Student: Which surface of the target does this binder cover?

Tutor: The target is a flavodoxin-like domain-containing protein, and the binder covers a patch made mostly of loops. Some are rich in serine and glycine, while others present tryptophan and tyrosine rings. All structures and binding effects here are computed rather than measured, so they may be mistaken.

Student: The target sequence is: MSNKLVAYFSASGVTAKVAETLAEAIGADIFEIEPKVPYTEADLNWMDKKARSTIEMNDPASRPEIAVKRDNMKDYDTIFVGFPIWWYVAPTIINTFLESYDLTGKTIIPFATSGGSGIGKTNERLAPSCKGAKLMDGKVFKSSVGHQELAAWVEGLGL

The starting design, a 93-residue helical minibinder, is: QLKLSKKQKKKAKKMWHVLSSFSGQLELDDKEIKKLYKKFEKVFKELLEKNPGMFDDPVFDIEDDEEYYEKAMKNKNFQKLMSVFANQFMFSV

The predicted pose of the binder on its target:
Amino acid sequence: MSNKLVAYFSASGVTAKVAETLAEAIGADIFEIEPKVPYTEADLNWMDKKARSTIEMNDPASRPEIAVKRDNMKDYDTIFVGFPIWWYVAPTIINTFLESYDLTGKTIIPFATSGGSGIGKTNERLAPSCKGAKLMDGKVFKSSVGHQELAAWVEGLGL
Amino acid sequence: QLKLSKKQKKKAKKMWHVLSSFSGQLELDDKEIKKLYKKFEKVFKELLEKNPGMFDDPVFDIEDDEEYYEKAMKNKNFQKLMSVFANQFMFSV
Repeated sequence: MSNKLVAYFSASGVTAKVAETLAEAIGADIFEIEPKVPYTEADLNWMDKKARSTIEMNDPASRPEIAVKRDNMKDYDTIFVGFPIWWYVAPTIINTFLESYDLTGKTIIPFATSGGSGIGKTNERLAPSCKGAKLMDGKVFKSSVGHQELAAWVEGLGL
Repeated sequence: QLKLSKKQKKKAKKMWHVLSSFSGQLELDDKEIKKLYKKFEKVFKELLEKNPGMFDDPVFDIEDDEEYYEKAMKNKNFQKLMSVFANQFMFSV
């Protein structure tokens, strides 16, 4: 059993592919952070001020519900948390995920996909949800990222 | 007909890098990102043709991404580029 978990949120599947490649590259278990209410195409229209994702990101305290809670979180010392960059940070469902568990003593490592932006202020926005844990700097990857690049990245983290 | 200079292309790429913070809500793969950039570059070129000095503000020379983002988002010419790009290409699905 791996002591590493790759947890991810993905609306379109792009981040899911990166998360799967990462889990394979490092022998980690994988978990989808699945919204209780799935996002529709209309919910994801960032140019619509009334779109669900826009409303959520304009409210940093928003906490979209997760469909399924993972039972064996205590088994993992290291949790990679993957998501698409939304409005220069992580979607607030990531805060829901992090706040759902006792993270004391764990290492939390963000990874992301984006349309071309960097990681932005993601760590600043995630830090309050990582009480008792070591939140490391995150990294943005292209959707085409391969096993070798991801494995090298993880090796360079010094875990 | 207008061909962007090397300096103008570098400026467009920097602007795209900063602007693309919004495209993560659609969660795009590498191929779709390349297509969006080409649409963005077209809008940049068309606006520059109509207003040759439009992007000469020193804000567009800032190297630090966060400082660039914070200041460019307040610049009216950058806002116009964002608006034209968003209205013409982000909704044509």

Each candidate is compared with the incumbent, the best design so far. What does the mutation E27M do?

Tutor: Binder E27, in a loop, hydrogen bonds to the side chains of target S10, S12 and T15 and the backbone of A11, S12, V14 and T15, and rests against P84. With methionine, predicted affinity is lower. The binder can no longer be placed reliably, probably because methionine cannot replace a carboxylate among so many hydrogen bond donors.

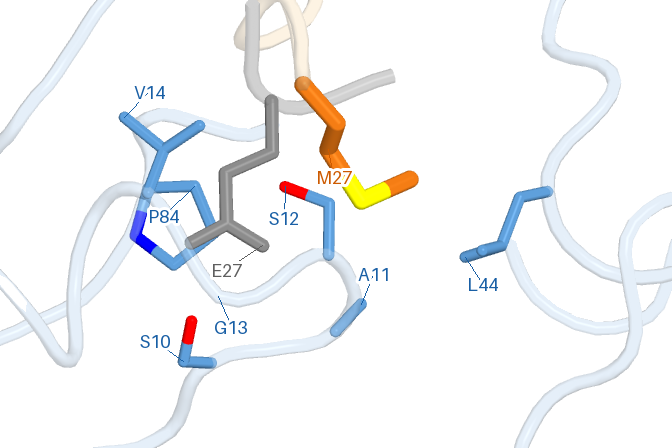
E27M is overlaid on the incumbent's pose near target S10, S12 and V14, with the old side chain gray, the new one orange and target residues blue. Each close-up shows one of several predicted models, with close polar atoms joined by dashes; some don't hold up in repeat predictions, and the text doesn't count them.

Student: What about E27Y at the same position?

Tutor: This removes the same glutamate network, yet is predicted to be tolerated, about level with the incumbent, which stays. The binder adopts a different pose, with Y27 against target P60 and R125 and hydrogen bonded to the latter. These contacts may compensate, but they do not show that tyrosine fits the original site.

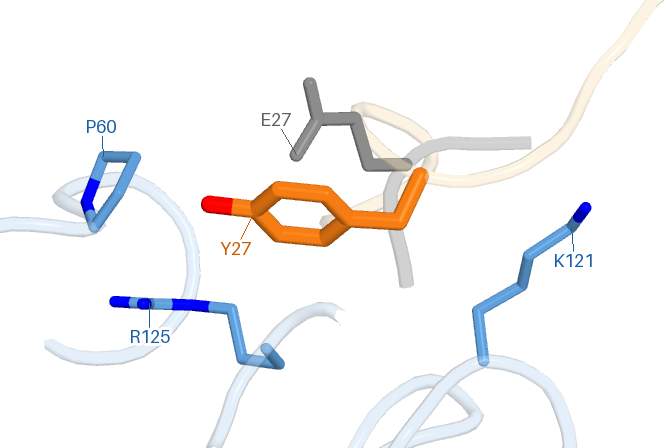
E27Y appears near target P60, K121 and R125, with the old binder overlaid on the new pose.

Student: How does S20L with E27T fare?

Tutor: Binder S20, in helix 1, lies against target G115, while E27 holds the target loop around S12. Predicted affinity is much lower, and no dependable pose emerges. Threonine is probably too short to replace glutamate, though the leucine may share the blame.

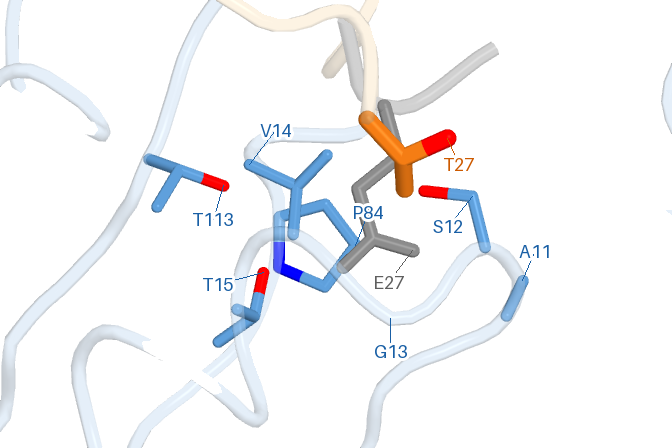
E27T is overlaid on the incumbent's pose beside target S12, V14 and T15.

Student: And the neighboring loop mutation, L28T?

Tutor: Binder L28 only grazes target V14. The predicted effect is negative, and the binder's placement becomes uncertain. So little contact does not explain this; perhaps leucine helps shape the loop carrying E27.

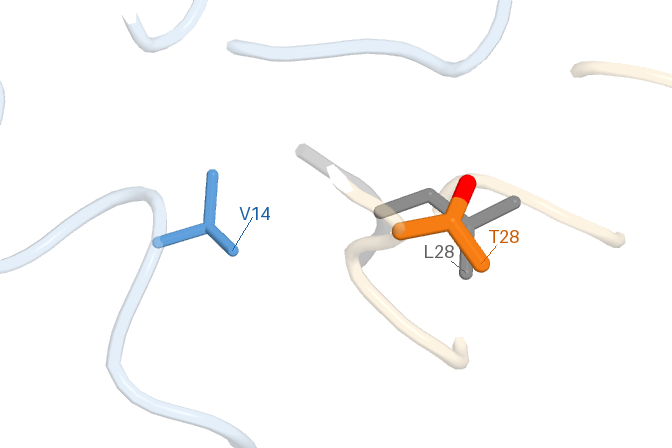
L28T is shown beside target V14.

Student: What happens when H17N comes with D65E?

Tutor: Binder H17, in helix 1, hydrogen bonds to the backbone of target G116 and touches S117. Binder D65, in helix 3, just brushes target Y88. Predicted affinity is much higher, and both mutations enter the incumbent. N17 rests against target G116, while E65 still hardly reaches Y88 in this prediction. Elsewhere, binder S23 and A86 gain contact with target W46, and binder Y69 with target Y88. The binder may settle better against these rings, but neither mutation can take the credit alone.

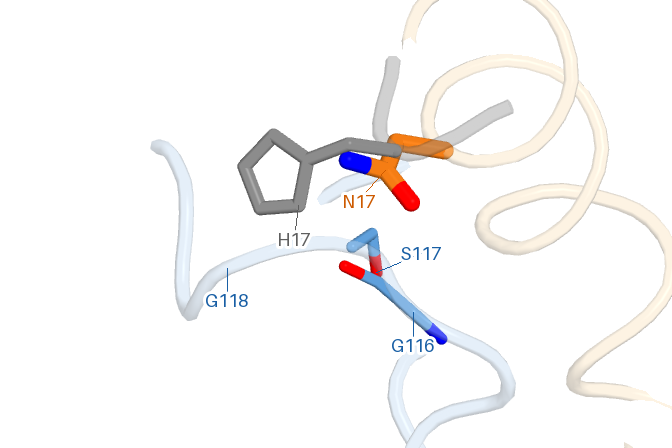
H17N is shown with target G116, S117 and G118.

Student: From there, what does E66Y do?

Tutor: Binder E66, in helix 3, touches target K121. Tyrosine is predicted to be advantageous and is carried forward. It contacts target Y88 and G120 as well as K121. That broader packing plausibly outweighs the loss of a salt bridge between binder E70 and target K121.

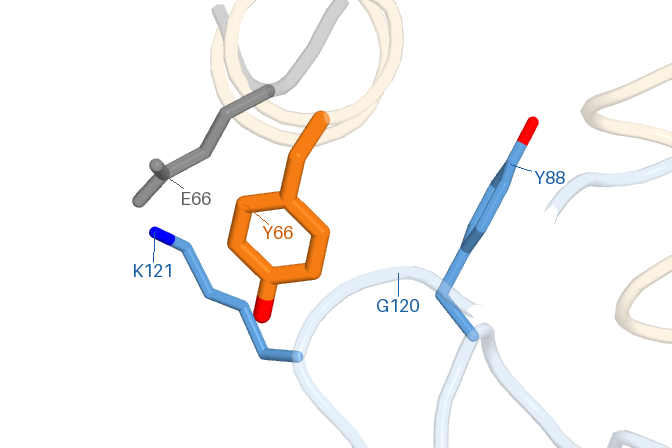
E66Y appears among target Y88, G120 and K121.

Student: How about S21Q in helix 1?

Tutor: Binder S21 sits against target W87 and Y88, with a backbone-to-backbone hydrogen bond to W87. The predicted effect is strongly negative. Glutamine keeps those contacts and adds hydrogen bonds to the backbone of both residues, while binder Y66 loses target G120. The contacts do not account for so large a drop, though a longer side chain might strain a close fit.

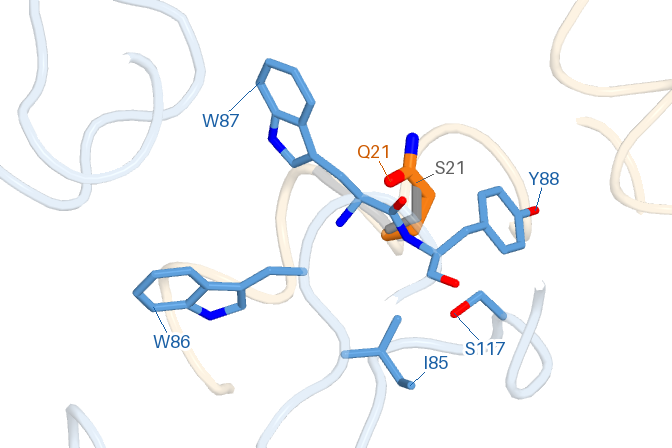
S21Q is shown with target W86, W87 and Y88.

Student: Suppose a candidate combines F22L and E65Y?

Tutor: Binder F22, in helix 1, contacts target W46 and W87. In the incumbent, E65 now lies against target Y88 and hydrogen bonds to it and to the backbone of G118. The pair is predicted to be very damaging. L22 keeps only W87, and Y65 makes no consistent target contact. Losing the glutamate's hydrogen bonds is a likely cause, but the two mutations are not separated here.

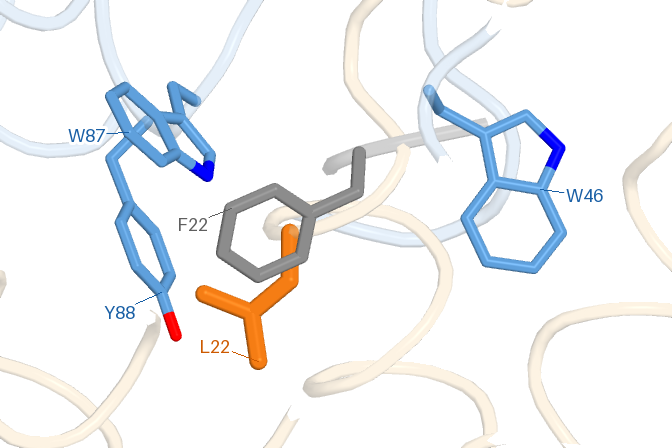
F22L is shown near target W46, W87 and Y88.

Student: And E27I together with Y66L?

Tutor: Binder E27 bonds into the target loop around S12, and Y66 spans target Y88, G120 and K121. This candidate's predicted affinity is far lower, with no reliable placement. Isoleucine's side chain cannot accept hydrogen bonds, which probably matters, although Y66L may contribute too.

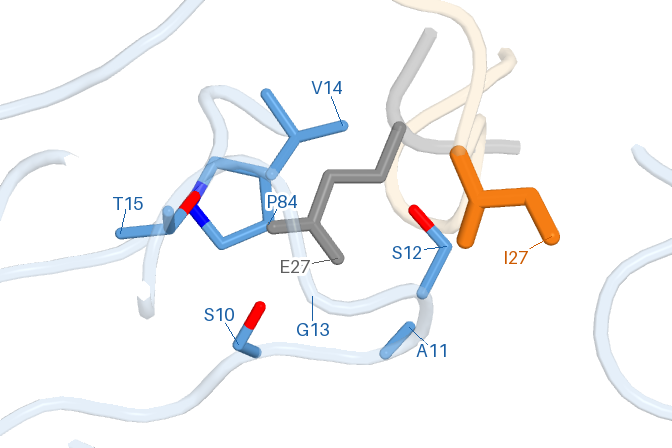
E27I is overlaid on the incumbent's pose near target S10, S12, V14 and T15.

Student: What does Y69L change?

Tutor: Binder Y69, in helix 3, leans on target Y88. Leucine's predicted effect is negative. It still touches Y88, but binder Q25 loses hydrogen bonds to target S53 and W87. An aromatic ring may suit Y88 better and help seat the rest of the binder.

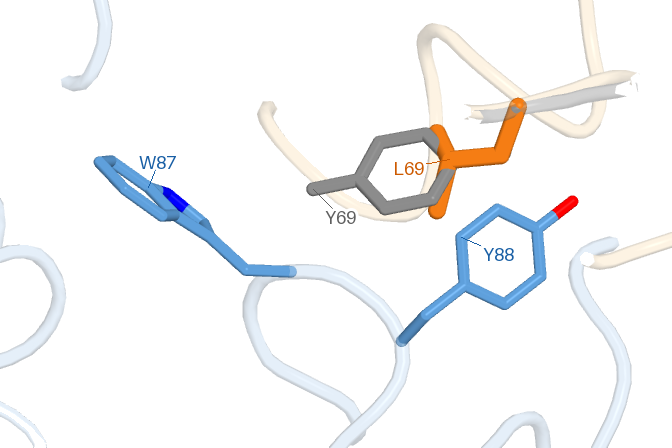
Y69L appears beside target W87 and Y88.

Student: What about D29E paired with E65Y?

Tutor: Binder D29, in the loop, skims target V14 and S143, while E65 bonds to target Y88 and G118. Together, the mutations have a strongly negative predicted effect. E29 remains peripheral, Y65 lies against target W87 and Y88, and the pose shifts, with binder W16 losing its hydrogen bond to the backbone of target G115. Both candidates containing E65Y fare badly, which casts suspicion on it without isolating it.

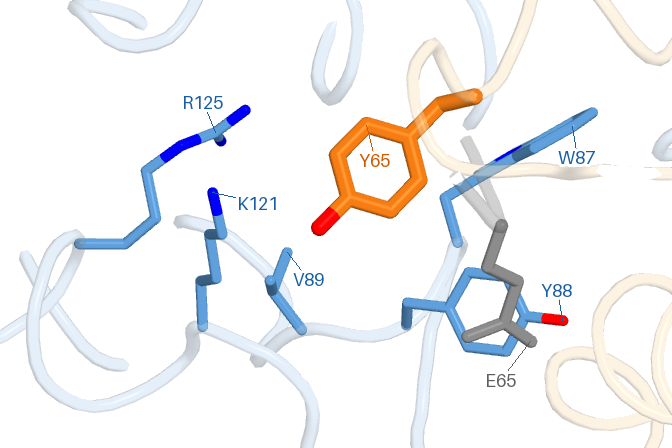
E65Y appears near target W87 and Y88, with the old binder overlaid on the new pose.

Student: How does F22M compare with the incumbent?

Tutor: Binder F22 touches both target W46 and W87. With methionine, predicted affinity is higher, so this candidate becomes the incumbent. M22 contacts only W87. Binder Q25 gains packing against target L44 and W87, though it gives up its hydrogen bond to W87. A flexible side chain may let its neighbors settle more closely.

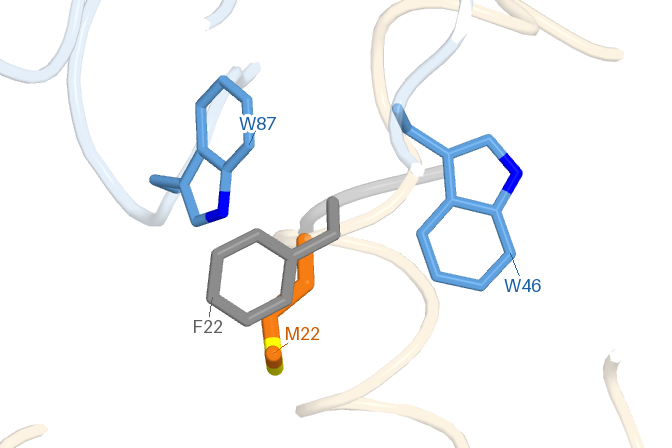
F22M is shown with target W46 and W87.

Student: What if Y66M and Y69N come together?

Tutor: Both binder tyrosines contact target Y88, and Y66 also reaches G120 and K121. Replacing them is predicted to be severely damaging. M66 retains only Y88, and N69 has no lasting contact with the target. Thinner packing around Y88 is a reasonable explanation, with each mutation's share unknown.

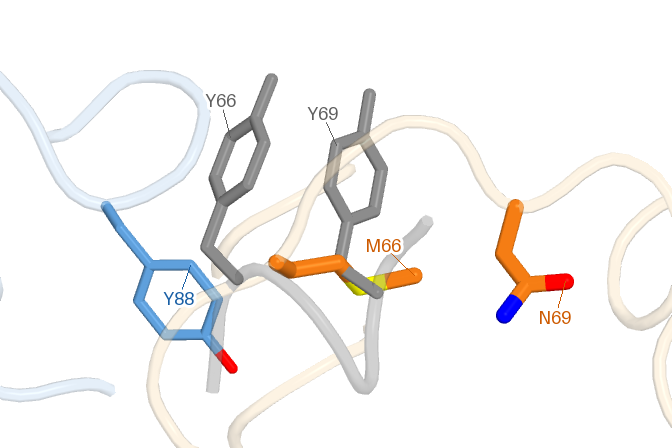
Y66M and Y69N appear beside target Y88, with the old binder overlaid on the new pose.

Student: And Y66L alone?

Tutor: Binder Y66 again starts against target Y88, G120 and K121. Predicted affinity is lower. Leucine keeps the same partners, and the salt bridge from binder E70 to target K121 returns, while binder N17 loses target S117. These contacts give no clear explanation; the flat ring may simply cover the patch better.

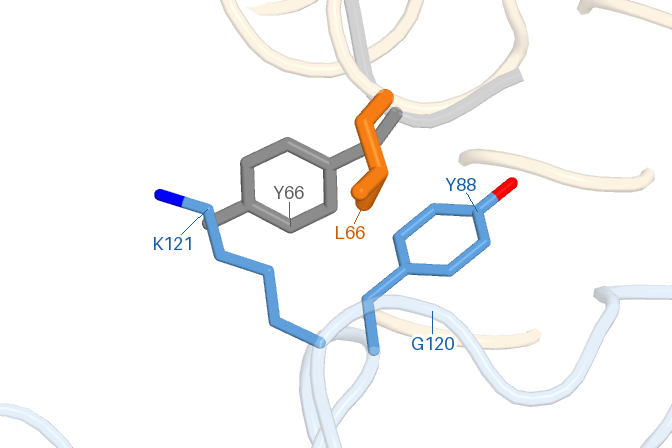
Y66L is shown among target Y88, G120 and K121.

Student: Back in the loop, what does D29M do?

Tutor: Binder D29 has only glancing contact with target V14 and S143. The mutation is predicted to be damaging. Methionine packs against both and against target K17, but binder G24 loses its backbone hydrogen bond to target W86, and binder Q25 loses target W46. The local gain may come at the expense of helix 1's fit.

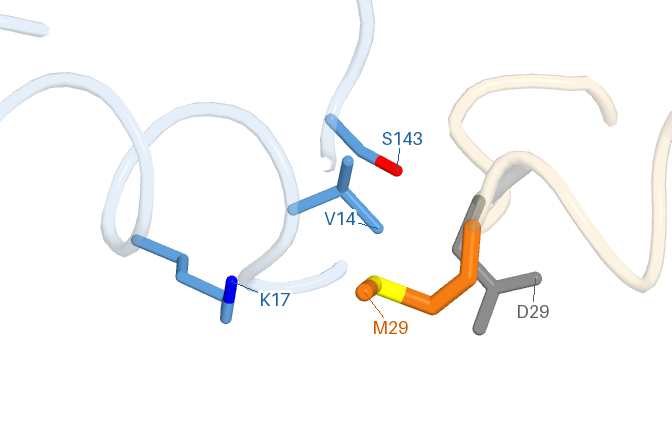
D29M appears with target V14, K17 and S143.

Student: How does E65L fare?

Tutor: Binder E65 hydrogen bonds to target Y88 and the backbone of G118. Predicted affinity is much lower with leucine. It touches target W87 and Y88 but makes neither bond, and binder Y66 loses Y88. This single mutation supports the inference that position 65 needs glutamate's polar contacts, which also fits both candidates with tyrosine there.

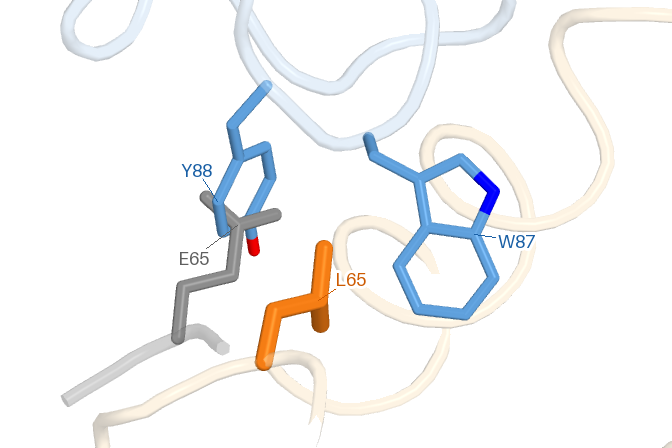
E65L appears near target W87 and Y88, with the old binder overlaid on the new pose.

Student: What about Q25F?

Tutor: Binder Q25, in helix 1, nestles among target L44, W46, W86 and W87 and hydrogen bonds to S53. Here the predicted effect is negative. Phenylalanine finds no stable contact, and binder L26 loses target W46. Despite its aromatic lining, the site seems to prefer a slender side chain with a polar tip.

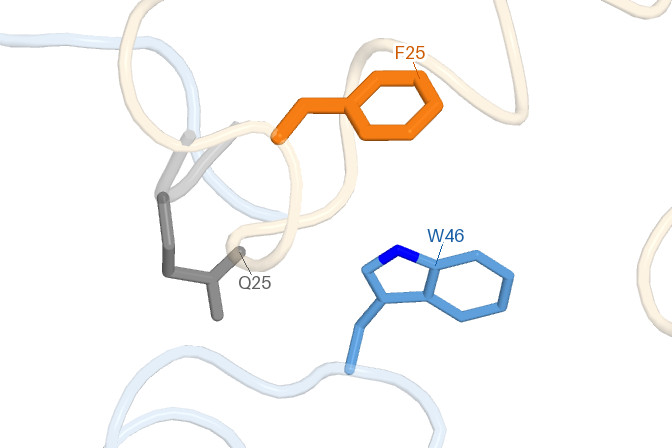
Q25F appears beside target W46, with the old binder overlaid on the new pose.

Student: And M22W?

Tutor: Binder M22 rests on target W87. With tryptophan, predicted affinity is lower. The ring reaches target W46 too, as phenylalanine does, while binder N17 loses target S117. Both aromatic residues trail methionine, suggesting that rigid bulk here disturbs the surrounding fit.

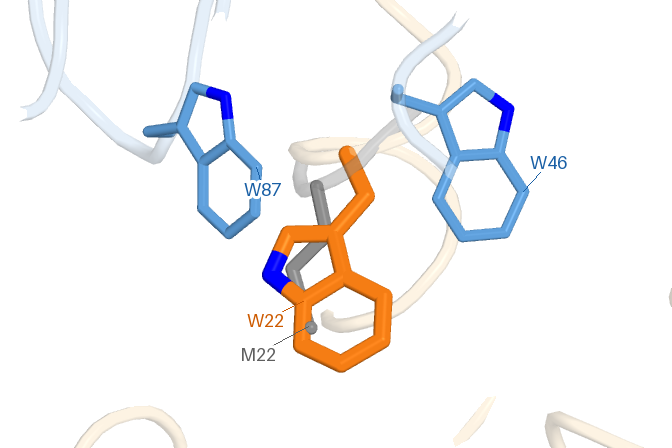
M22W is shown with target W46 and W87.

Student: Which design is best overall?

Tutor: The one carrying H17N, F22M, D65E and E66Y. Its predicted affinity is much higher than the starting design's, and its interface is modelled with confidence. Its sequence is: QLKLSKKQKKKAKKMWNVLSSMSGQLELDDKEIKKLYKKFEKVFKELLEKNPGMFDDPVFDIEDEYEYYEKAMKNKNFQKLMSVFANQFMFSV

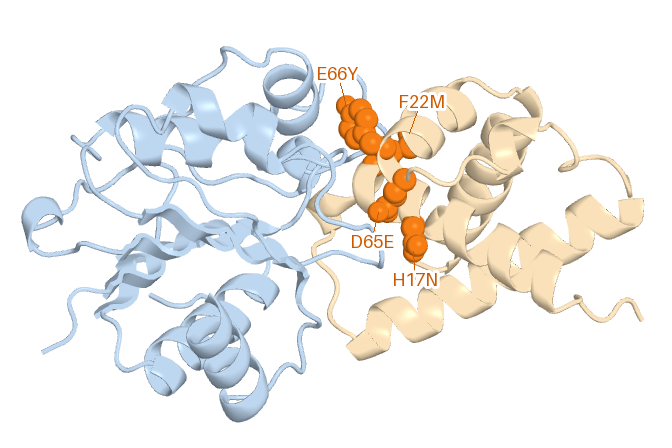
The whole final complex shows the target in pale blue and the binder in pale orange, with side chains that differ from the start as orange spheres.

Student: So what does this target want from a binder?

Tutor: The predictions favor glutamate at binder position 27, bonding into target S10 through T15, and at 65, reaching target Y88 and G118. They favor tyrosines at 66 and 69 around target Y88. Along helix 1, they prefer a small serine at 21, a flexible methionine at 22 and glutamine at 25 among the target's tryptophans. Binder N17 meets target G116, though it is favored only as part of a pair, and binder D30 bonds to target S143 and S144, though no candidate varies it.

The predictions argue against hydrophobic replacements for those glutamates in this pose, rings at 22 or 25, and glutamine at 21, threonine at 28 or methionine at 29. They also caution against judging a mutation by the contacts it adds, since several local gains come with losses elsewhere and lower predicted affinity.